Scientist: What suits a tyrosine that sits on a helix with an arginine beside it and small alanines nearby? That is the heart of the site on this target, a RelE/ParE family toxin from Roseateles, the toxin half of a bacterial toxin-antitoxin pair. The binder is a 65-residue minibinder.

Target sequence: MAAPVYVVEGFRRWMRKQPLRELDLCRAVAEMTRGLVDADLGSGLVKKRIGRSGAGKRSGYRVLVARRNEGPWFFVEGYAKNQQGNVEGAELRAFQRYGLALMTMSSPELLAAVGQGKLKEVNCDEETEVSAGQANPARGAAVA

Starting binder: QEEEEEEEEEEKEEEIALIILLLYEELIKALIRLRRNKGSRDDDELEERFERTEEEAEEARRKAQ

In silico complex, binder last:
């Protein structure tokens, strides 16, 4: 069971210029669900190291992710290792407030944001709507 | 009727939420540009921009009520 995952427009634009895929974001979400973050920046904002599948965790990307409790995940900023120092001061507070605005959106508001291209949903639950019957074709029974 | 009023309020709330997102998106872009272009360490301009955005977001929230 996974909470919805969203990327903001600016994150999507950045990500297209990187050798990162949505699967890499899904892996990061699974790790963060288990408490594995690189820094807790406060107010629901965390910093997480990510890399491509198969390249190991040493690859040099970092992301800022907002989440409250059991709510959706919001990827709000990304950068390569060594491109950005620590986020602090007014910039940190701005990211925290942006994350708060995202984390307080209702489902209709999230849908509206997706419709306007402000957010894109990343599907990390491959079994949700793929087969309509929630069947997994693996061994004649549902398999994760 | 009551259904139409609920739809109008929902649309207003959606519009306000999107405006608030835009305000913070523009703030973030401006702060990053100012930091990179000026190299400022304790720039009062950065803080003033943050505060103005907070005031605009608060005003937008009041309009949603």
């Amino acid at each position: 069971m996974a909470a919805p995952v969203y990327v903001v427009e600016g994150f999507r634009r950045w990500m297209r210029k990187q050798p990162l895929r949505e699967l890499d974001l899904c892996r990061a979400v699974a790790e963060m669900t288990r408490g594995l973050v690189d820094a807790d920046l406060g107010s629901g904002l965390v910093k997480k190291r990510i890399g491509r599948s198969g390249a190991g965790k040493r690859s040099g990307y970092r992301v800022l992710v907002a989440r409250r409790n059991e709510g959706p995940w919001f990827f709000v900023e990304g950068y390569a290792k060594n491109q950005q120092g620590n986020v602090e001061g007014a910039e940190l507070r701005a990211f925290q407030r942006y994350g708060l605005a995202l984390m307080t959106m209702s489902s209709p508001e999230l849908l509206a944001a997706v419709g306007q291209g402000k957010l894109k949903e990343v599907n990390c639950d491959e079994e949700t709507e793929v087969s309509a019957g929630q069947a997994n074709p693996a061994r004649g029974a549902a398999v994760a | 009727q009551e259904e139409e009023e609920e739809e109008e309020e929902e649309e207003k709330e959606e519009e306000i939420a999107l405006i608030i997102l835009l305000l913070y998106e523009e703030l973030i872009k401006a702060l990053i540009r100012l930091r990179r272009n000026k190299g400022s360490r304790d720039d009062d301009e950065l803080e003033e921009r943050f505060e103005r955005t907070e005031e605009e977001a608060e005003e937008a929230r009041r309009k949603a009520q």

Colleague: The tyrosine is target Tyr98, and the arginine is Arg97. In the starting model, binder Leu21, Tyr24, Glu25 and Ile28, all on helix 1, gather around Tyr98. Binder helix 2 sends Glu47, Phe50 and Glu54 towards target Arg93 and Arg97. Every structure and every ranking we discuss comes from computation, not from the bench, so whether any design really binds is unknown.

Scientist: Take the mutant Ala17Lys/Tyr24Asp/Arg36Asn/Leu46Phe. What do the old residues touch?

Colleague: Ala17 rests on target Glu109, and Tyr24 covers Arg97 and Tyr98. Arg36 and Leu46 only graze Gln84 and Ala90. The mutant strongly underperforms the starting design in silico, so the start remains the running best. The model finds no reliable placement, so there are no new contacts to read. One plausible factor is the loss of an aromatic ring at position 24, but four replacements came together and none can be singled out.

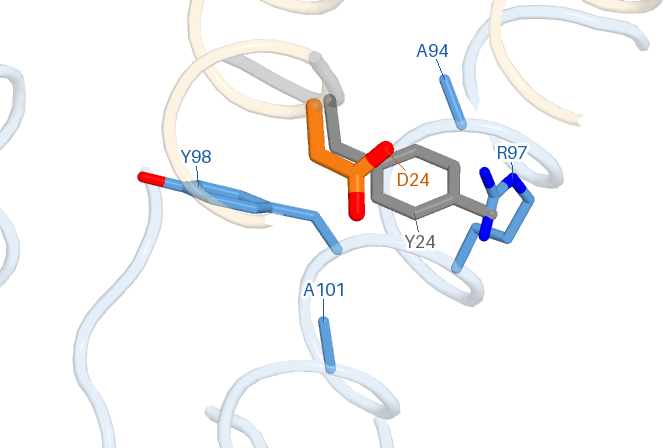
Close-up of Tyr24Asp near target Ala94, Arg97, Tyr98 and Ala101, with the old side chain gray, the new one orange and the target's residues blue. Throughout, dashed lines are the polar contacts of just the one model drawn; only those that persist from model to model count as bonds in the text.

Scientist: And Ala17Ser/Leu21Val/Leu27Met/Glu47Met, again on the start?

Colleague: Leu21 fills a pocket formed by target Tyr98, Ala101, Leu102 and Met105. Leu27 meets Ala94, Ala17 meets Glu109, and Glu47 forms a salt bridge with Arg93. Predicted binding is sharply reduced, and the pose is again unreliable. Methionine cannot keep the charge pairing with Arg93, and valine is smaller than leucine; either may contribute, but the set doesn't separate them.

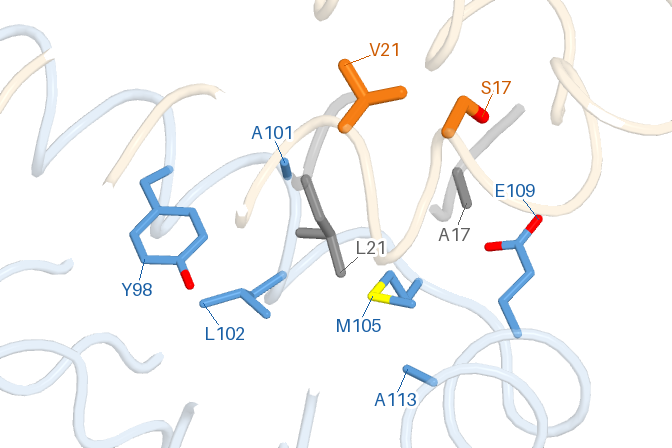
Close-up of Leu21Val and Ala17Ser, laid onto the earlier design's pose, near target Tyr98, Ala101, Leu102, Met105, Glu109 and Ala113.

Scientist: What about a gentler change at 24, in Tyr24Phe/Leu31Val/Arg35Glu?

Colleague: Tyr24 starts on Arg97 and Tyr98, Leu31 on Ala90 and Glu91, and Arg35 just reaches Glu91. This mutant underperforms in silico, though less severely than the previous two. Phe24 keeps both old neighbors and adds Ala101, while Val31 keeps its own and adds Ala94. Glu35 now lies against Ala90, which puts a negative charge in the neighborhood of target Glu91. That may be part of the cost, though the three replacements are not tested apart.

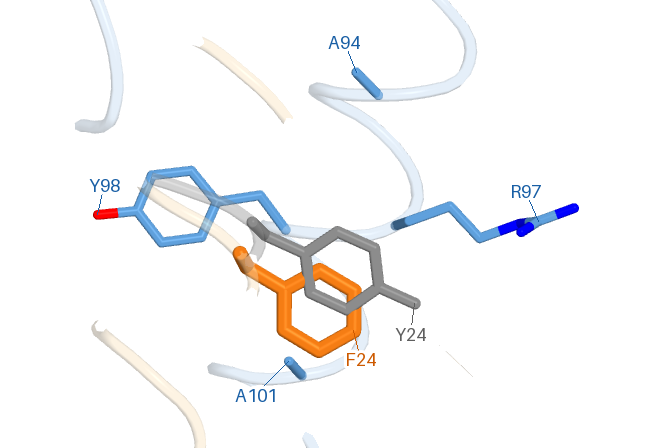
Close-up of Tyr24Phe near target Ala94, Arg97, Tyr98 and Ala101.

Scientist: Now Leu31Thr/Phe50Asp/Glu54Asp, which reaches into helix 2.

Colleague: Leu31 covers Ala90 and Glu91. Phe50 lies across Arg93, Ala94 and Arg97, and Glu54 pairs with Arg97. Predicted binding falls a long way, with no dependable pose. Position 50 loses a large aromatic surface and position 31 a greasy one, so lost nonpolar contact is a reasonable suspect. The trial can't say which replacement matters most.

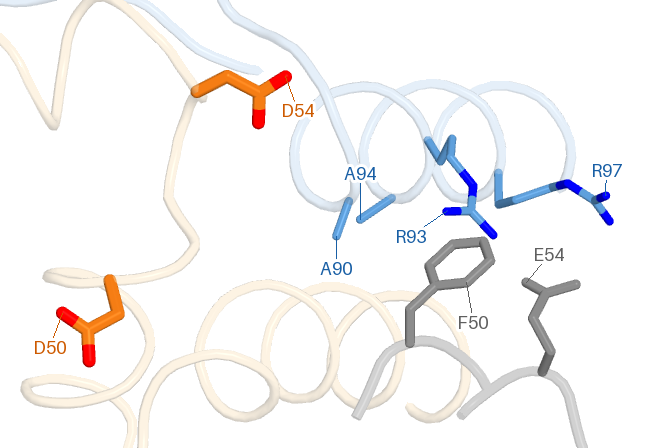
Close-up of Phe50Asp and Glu54Asp, laid onto the earlier design's pose, near target Ala90, Arg93, Ala94 and Arg97.

Scientist: Here is a single replacement: Leu18Phe. What does Leu18 do?

Colleague: It sits on target Ala113 and Gln116. Alone on the starting design, Leu18Phe strongly underperforms in silico. Phe18 still meets the same two residues, but neighboring Glu14 loses Pro108 and Ala112. The bulkier ring may disturb how this end of helix 1 settles.

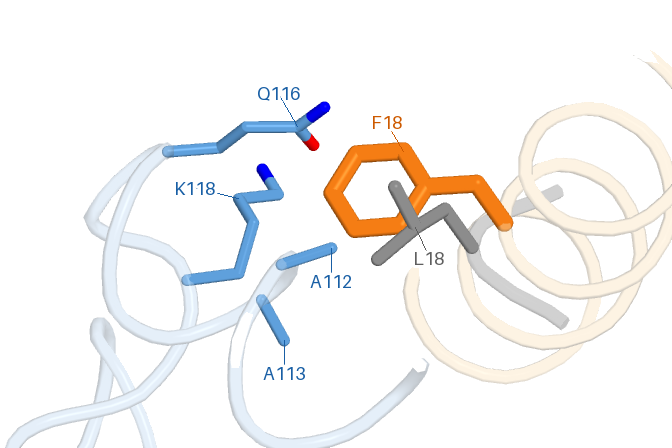
Close-up of Leu18Phe near target Ala112, Ala113, Gln116 and Lys118.

Scientist: And Glu58Ala, on helix 2?

Colleague: Glu58 has no lasting contact with the target, and neither does Ala58. Predicted binding is essentially unchanged, so the start stays the running best. The model does lose the salt bridge between binder Glu25 and target Lys118, apparently at little cost.

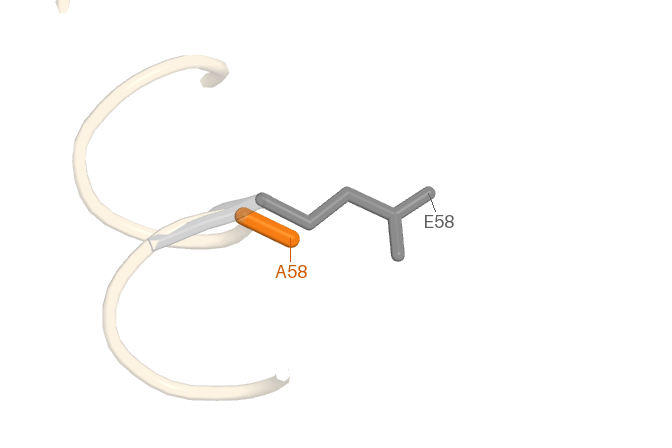
Close-up of Glu58Ala, with no target residue close enough to be drawn.

Scientist: Then Ile28Lys, close to the central tyrosine?

Colleague: Ile28 nestles among target Ala94, Phe95 and Tyr98. Predicted binding is greatly reduced, and the complex loses its reliable pose. Since this is the only replacement, the loss belongs to it. The likely reason is simple: a charged lysine is poorly suited to a mostly nonpolar spot.

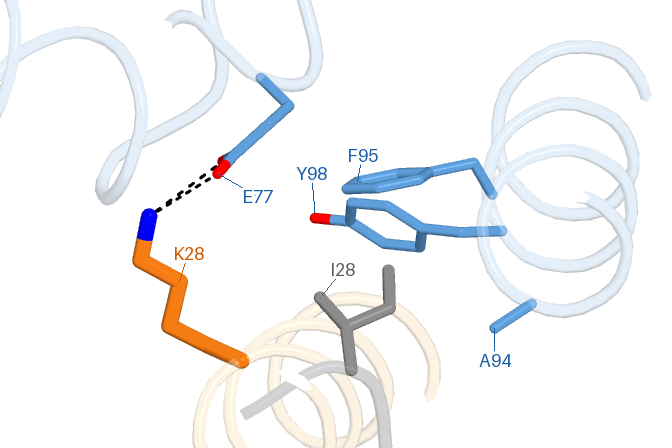
Close-up of Ile28Lys near target Glu77, Ala94, Phe95 and Tyr98.

Scientist: Next, Glu13Lys/Glu14Ile/Leu18Asp, towards the start of helix 1.

Colleague: Glu13 sits near Glu109, an unfavorable pairing of like charges. Glu14 touches Pro108, Glu109 and Ala112, and Leu18 covers Ala113 and Gln116. The mutant does far worse than the running best in silico, without a trustworthy pose. Asp18 gives up nonpolar contact and adds a negative charge, which may outweigh any relief from Lys13, but that remains a guess about a combined change.

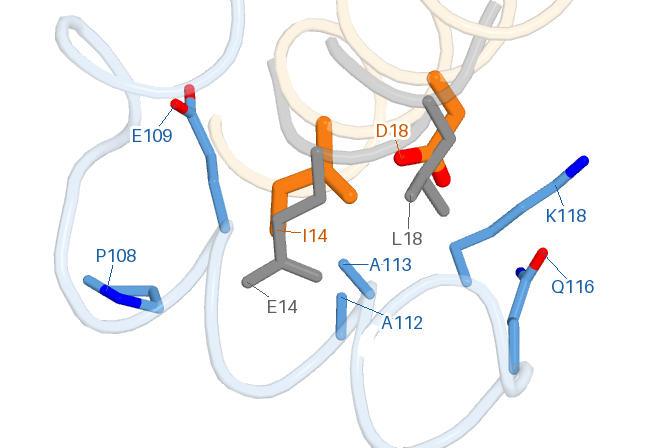
Close-up of Glu14Ile and Leu18Asp, laid onto the earlier design's pose, near target Pro108, Glu109, Ala112, Ala113, Gln116 and Lys118.

Scientist: Does Glu13Tyr/Glu14Tyr/Tyr24Gln/Leu31Glu fare differently?

Colleague: The old roles are the ones described: 13 and 14 by the Pro108 to Ala112 stretch, 24 on Arg97 and Tyr98, 31 on Ala90 and Glu91. Predicted binding is again sharply reduced, and no settled pose emerges. Gln24 removes the ring, and Glu31 brings a negative charge towards target Glu91. Both are plausible faults, neither isolated.

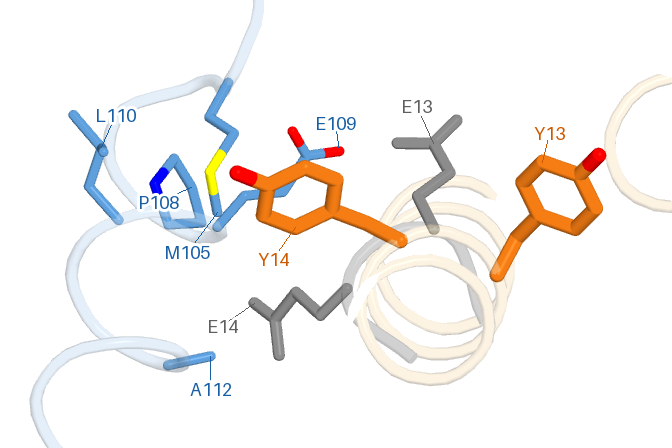
Close-up of Glu14Tyr and Glu13Tyr, laid onto the earlier design's pose, near target Met105, Pro108, Glu109, Leu110 and Ala112.

Scientist: How about Glu10His/Leu18Phe/Leu21Tyr?

Colleague: Glu10 touches Pro108, Leu18 touches Ala113 and Gln116, and Leu21 fills the Tyr98 to Met105 pocket. This mutant strongly underperforms in silico, and the whole binder shifts. His10 loses its steady contact. Phe18 reaches Met105, Glu109, Ala113 and Gln116, while Tyr21 gains Lys118 but gives up Ala101. Binder Arg35 even pairs with target Glu77. More contacts at some positions evidently don't rescue it; the larger side chains may force the shift.

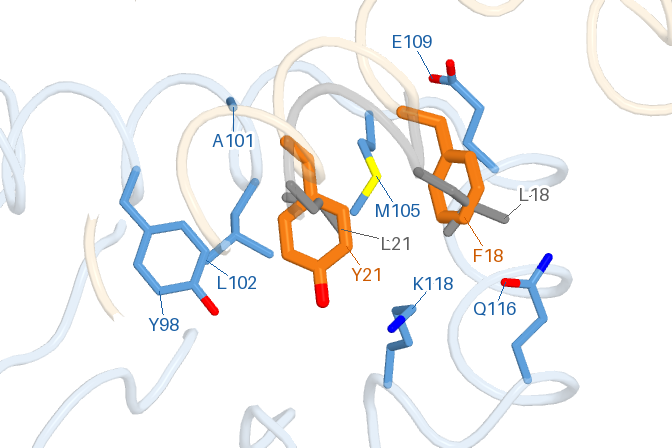
Close-up of Leu21Tyr and Leu18Phe near target Tyr98, Ala101, Leu102, Met105, Glu109, Gln116 and Lys118.

Scientist: Back to helix 2 with Glu47Val/Phe50Tyr/Glu54Asp.

Colleague: These three face the arginines: Glu47 pairs with Arg93, Phe50 covers Arg93, Ala94 and Arg97, and Glu54 pairs with Arg97. Predicted binding drops heavily, and the pose can't be relied on. Val47 has no charge to offer Arg93, which may hurt. Tyr50 keeps a ring and Asp54 keeps a negative charge, so their share is unclear.

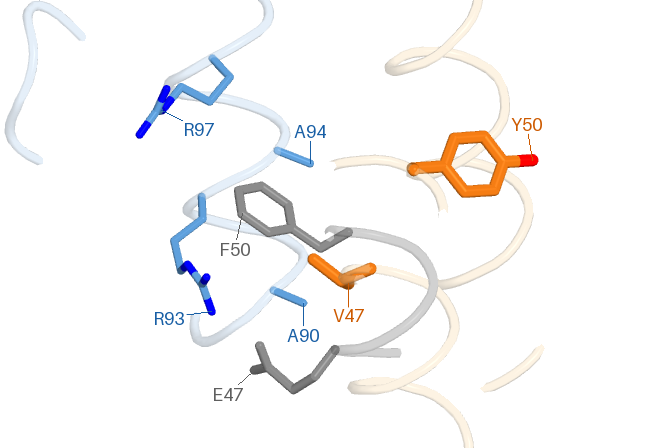
Close-up of Phe50Tyr and Glu47Val, laid onto the earlier design's pose, near target Ala90, Arg93, Ala94 and Arg97.

Scientist: What does Glu14Leu do by itself?

Colleague: Glu14 touches Pro108, Glu109 and Ala112. With leucine there, predicted binding is reduced, though not drastically. Leu14 keeps Glu109 and Ala112 but not Pro108. Elsewhere, Leu18 lets go of Gln116, and Glu25 loses its hydrogen bond to Tyr98. Those losses fit the result, though why one leucine causes them isn't clear.

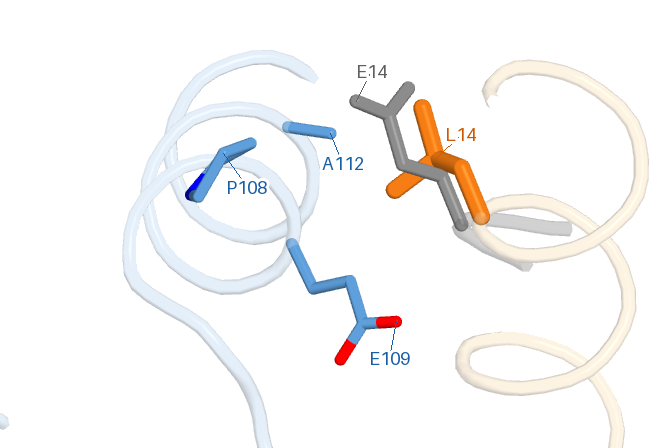
Close-up of Glu14Leu near target Pro108, Glu109 and Ala112.

Scientist: And Ala57Val, on helix 2?

Colleague: Ala57 has no steady contact with the target. The mutant outperforms the start in silico and becomes the running best. Val57 doesn't touch the target either; the one recorded gain is Tyr24 reaching Ala101. That hardly explains the improvement, so the cause stays open.

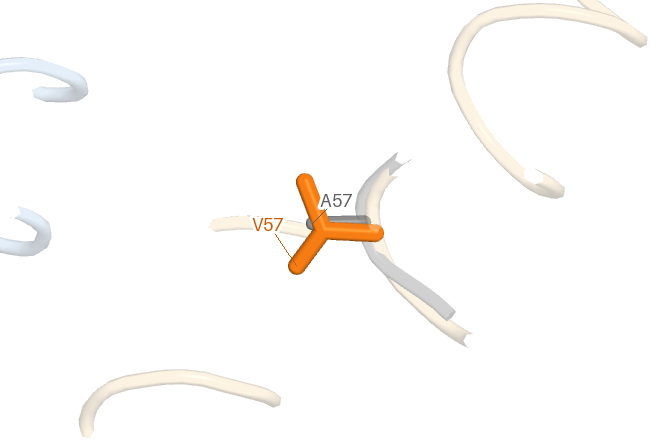
Close-up of Ala57Val, with no target residue close enough to be drawn.

Scientist: On top of Val57, try Glu14Ile/Leu18Phe/Leu46Gln/Glu59Ala.

Colleague: Glu14 touches Pro108, Glu109 and Ala112, Leu18 touches Ala113 and Gln116, Leu46 skims Ala90, and Glu59 touches nothing. Predicted binding is improved, and all four replacements carry forward. Ile14 keeps Glu109 and Ala112. Phe18 now spans Ala112, Ala113, Gln116 and Lys118, a wider reach than it had alone. Nonpolar side chains at 14 and 18 may suit each other here, but the credit belongs to the set.

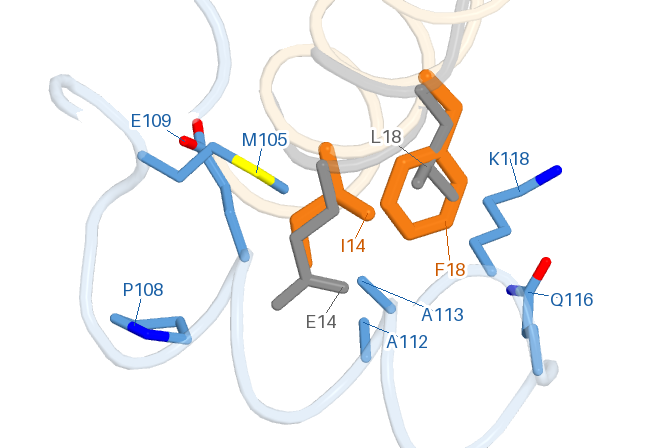
Close-up of Leu18Phe and Glu14Ile near target Met105, Pro108, Glu109, Ala112, Ala113, Gln116 and Lys118.

Scientist: Does Ile28Lys behave differently on this new background?

Colleague: Ile28 still sits against Ala94, Phe95 and Tyr98. Predicted binding is sharply reduced once more, and the pose becomes unreliable, so the running best stands. The same inference holds: this nonpolar spot has little use for a charge.

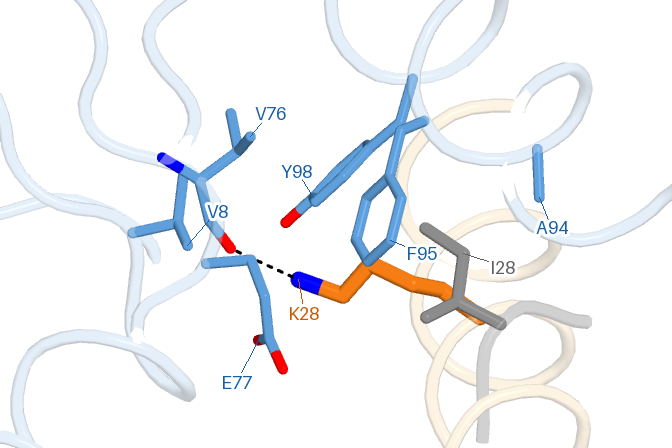
Close-up of Ile28Lys near target Val8, Val76, Glu77, Ala94, Phe95 and Tyr98.

Scientist: Then Glu13Gln/Asp42Ala/Glu58Ala?

Colleague: Glu13 faces the like charge of Glu109, while Asp42 and Glu58 have no steady contact. The mutant outperforms the running best in silico and replaces it. Gln13 only brushes Glu109, and Gln46, already in place, gains a hydrogen bond to Glu91. Easing the repulsion at 13 may help, but the three replacements arrive together.

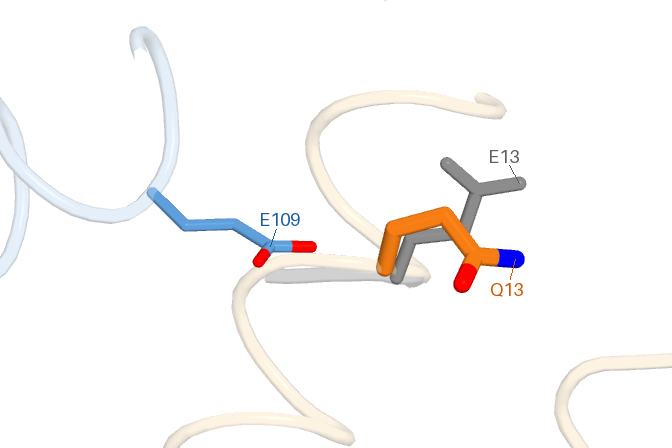
Close-up of Glu13Gln near target Glu109.

Scientist: So which design finishes on top?

Colleague: This last one, which far outperforms the start in silico and has a confidently modelled interface. It carries Glu13Gln/Glu14Ile/Leu18Phe/Asp42Ala/Leu46Gln/Ala57Val/Glu58Ala/Glu59Ala.

Final binder: QEEEEEEEEEEKQIEIAFIILLLYEELIKALIRLRRNKGSRADDEQEERFERTEEEVAAARRKAQ

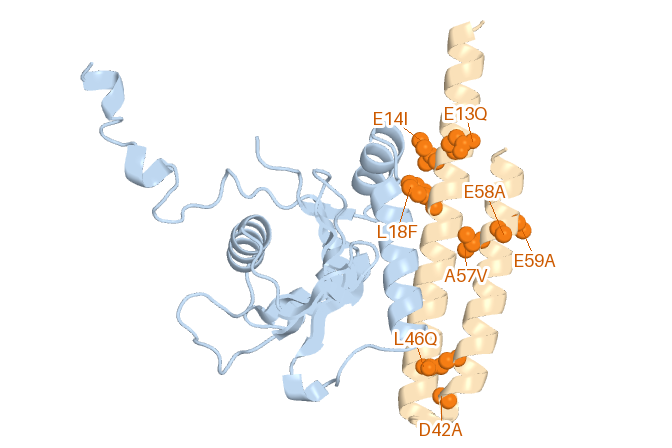
The whole final complex, with the target pale blue, the binder pale orange and the side chains that differ from the start shown as orange spheres.

Scientist: What does this target want from a binder, then?

Colleague: The predictions favor a nonpolar stripe along helix 1. Ile28 is the clearest case: lysine fails there alone, on two backgrounds. Leu21 and Leu27 belong to the same stripe, and Leu31 covers Ala90 and Glu91; every mutant changing them does worse, though always in company. At 24, keep an aromatic: tyrosine stays in the best design, the mutant with phenylalanine loses less than those with aspartate or glutamine, and none of these was tested alone.

On helix 2, the predictions favor acids at 47 and 54 for Arg93 and Arg97, with Phe50 between them. Changes there came only in groups, so each one's weight is uncertain. Arg35 suits target Glu91, and the final model pairs them.

Near Glu109, avoid piling up negative charge; glutamine at 13 is in the best design. Positions 14 and 18 depend on context. Leu14 alone and Phe18 alone both lose, yet Ile14 and Phe18 sit together in the winning set. Test such neighbors jointly. And don't ignore residues away from the target: Ala57Val improves the prediction without touching it, for reasons the contacts don't show.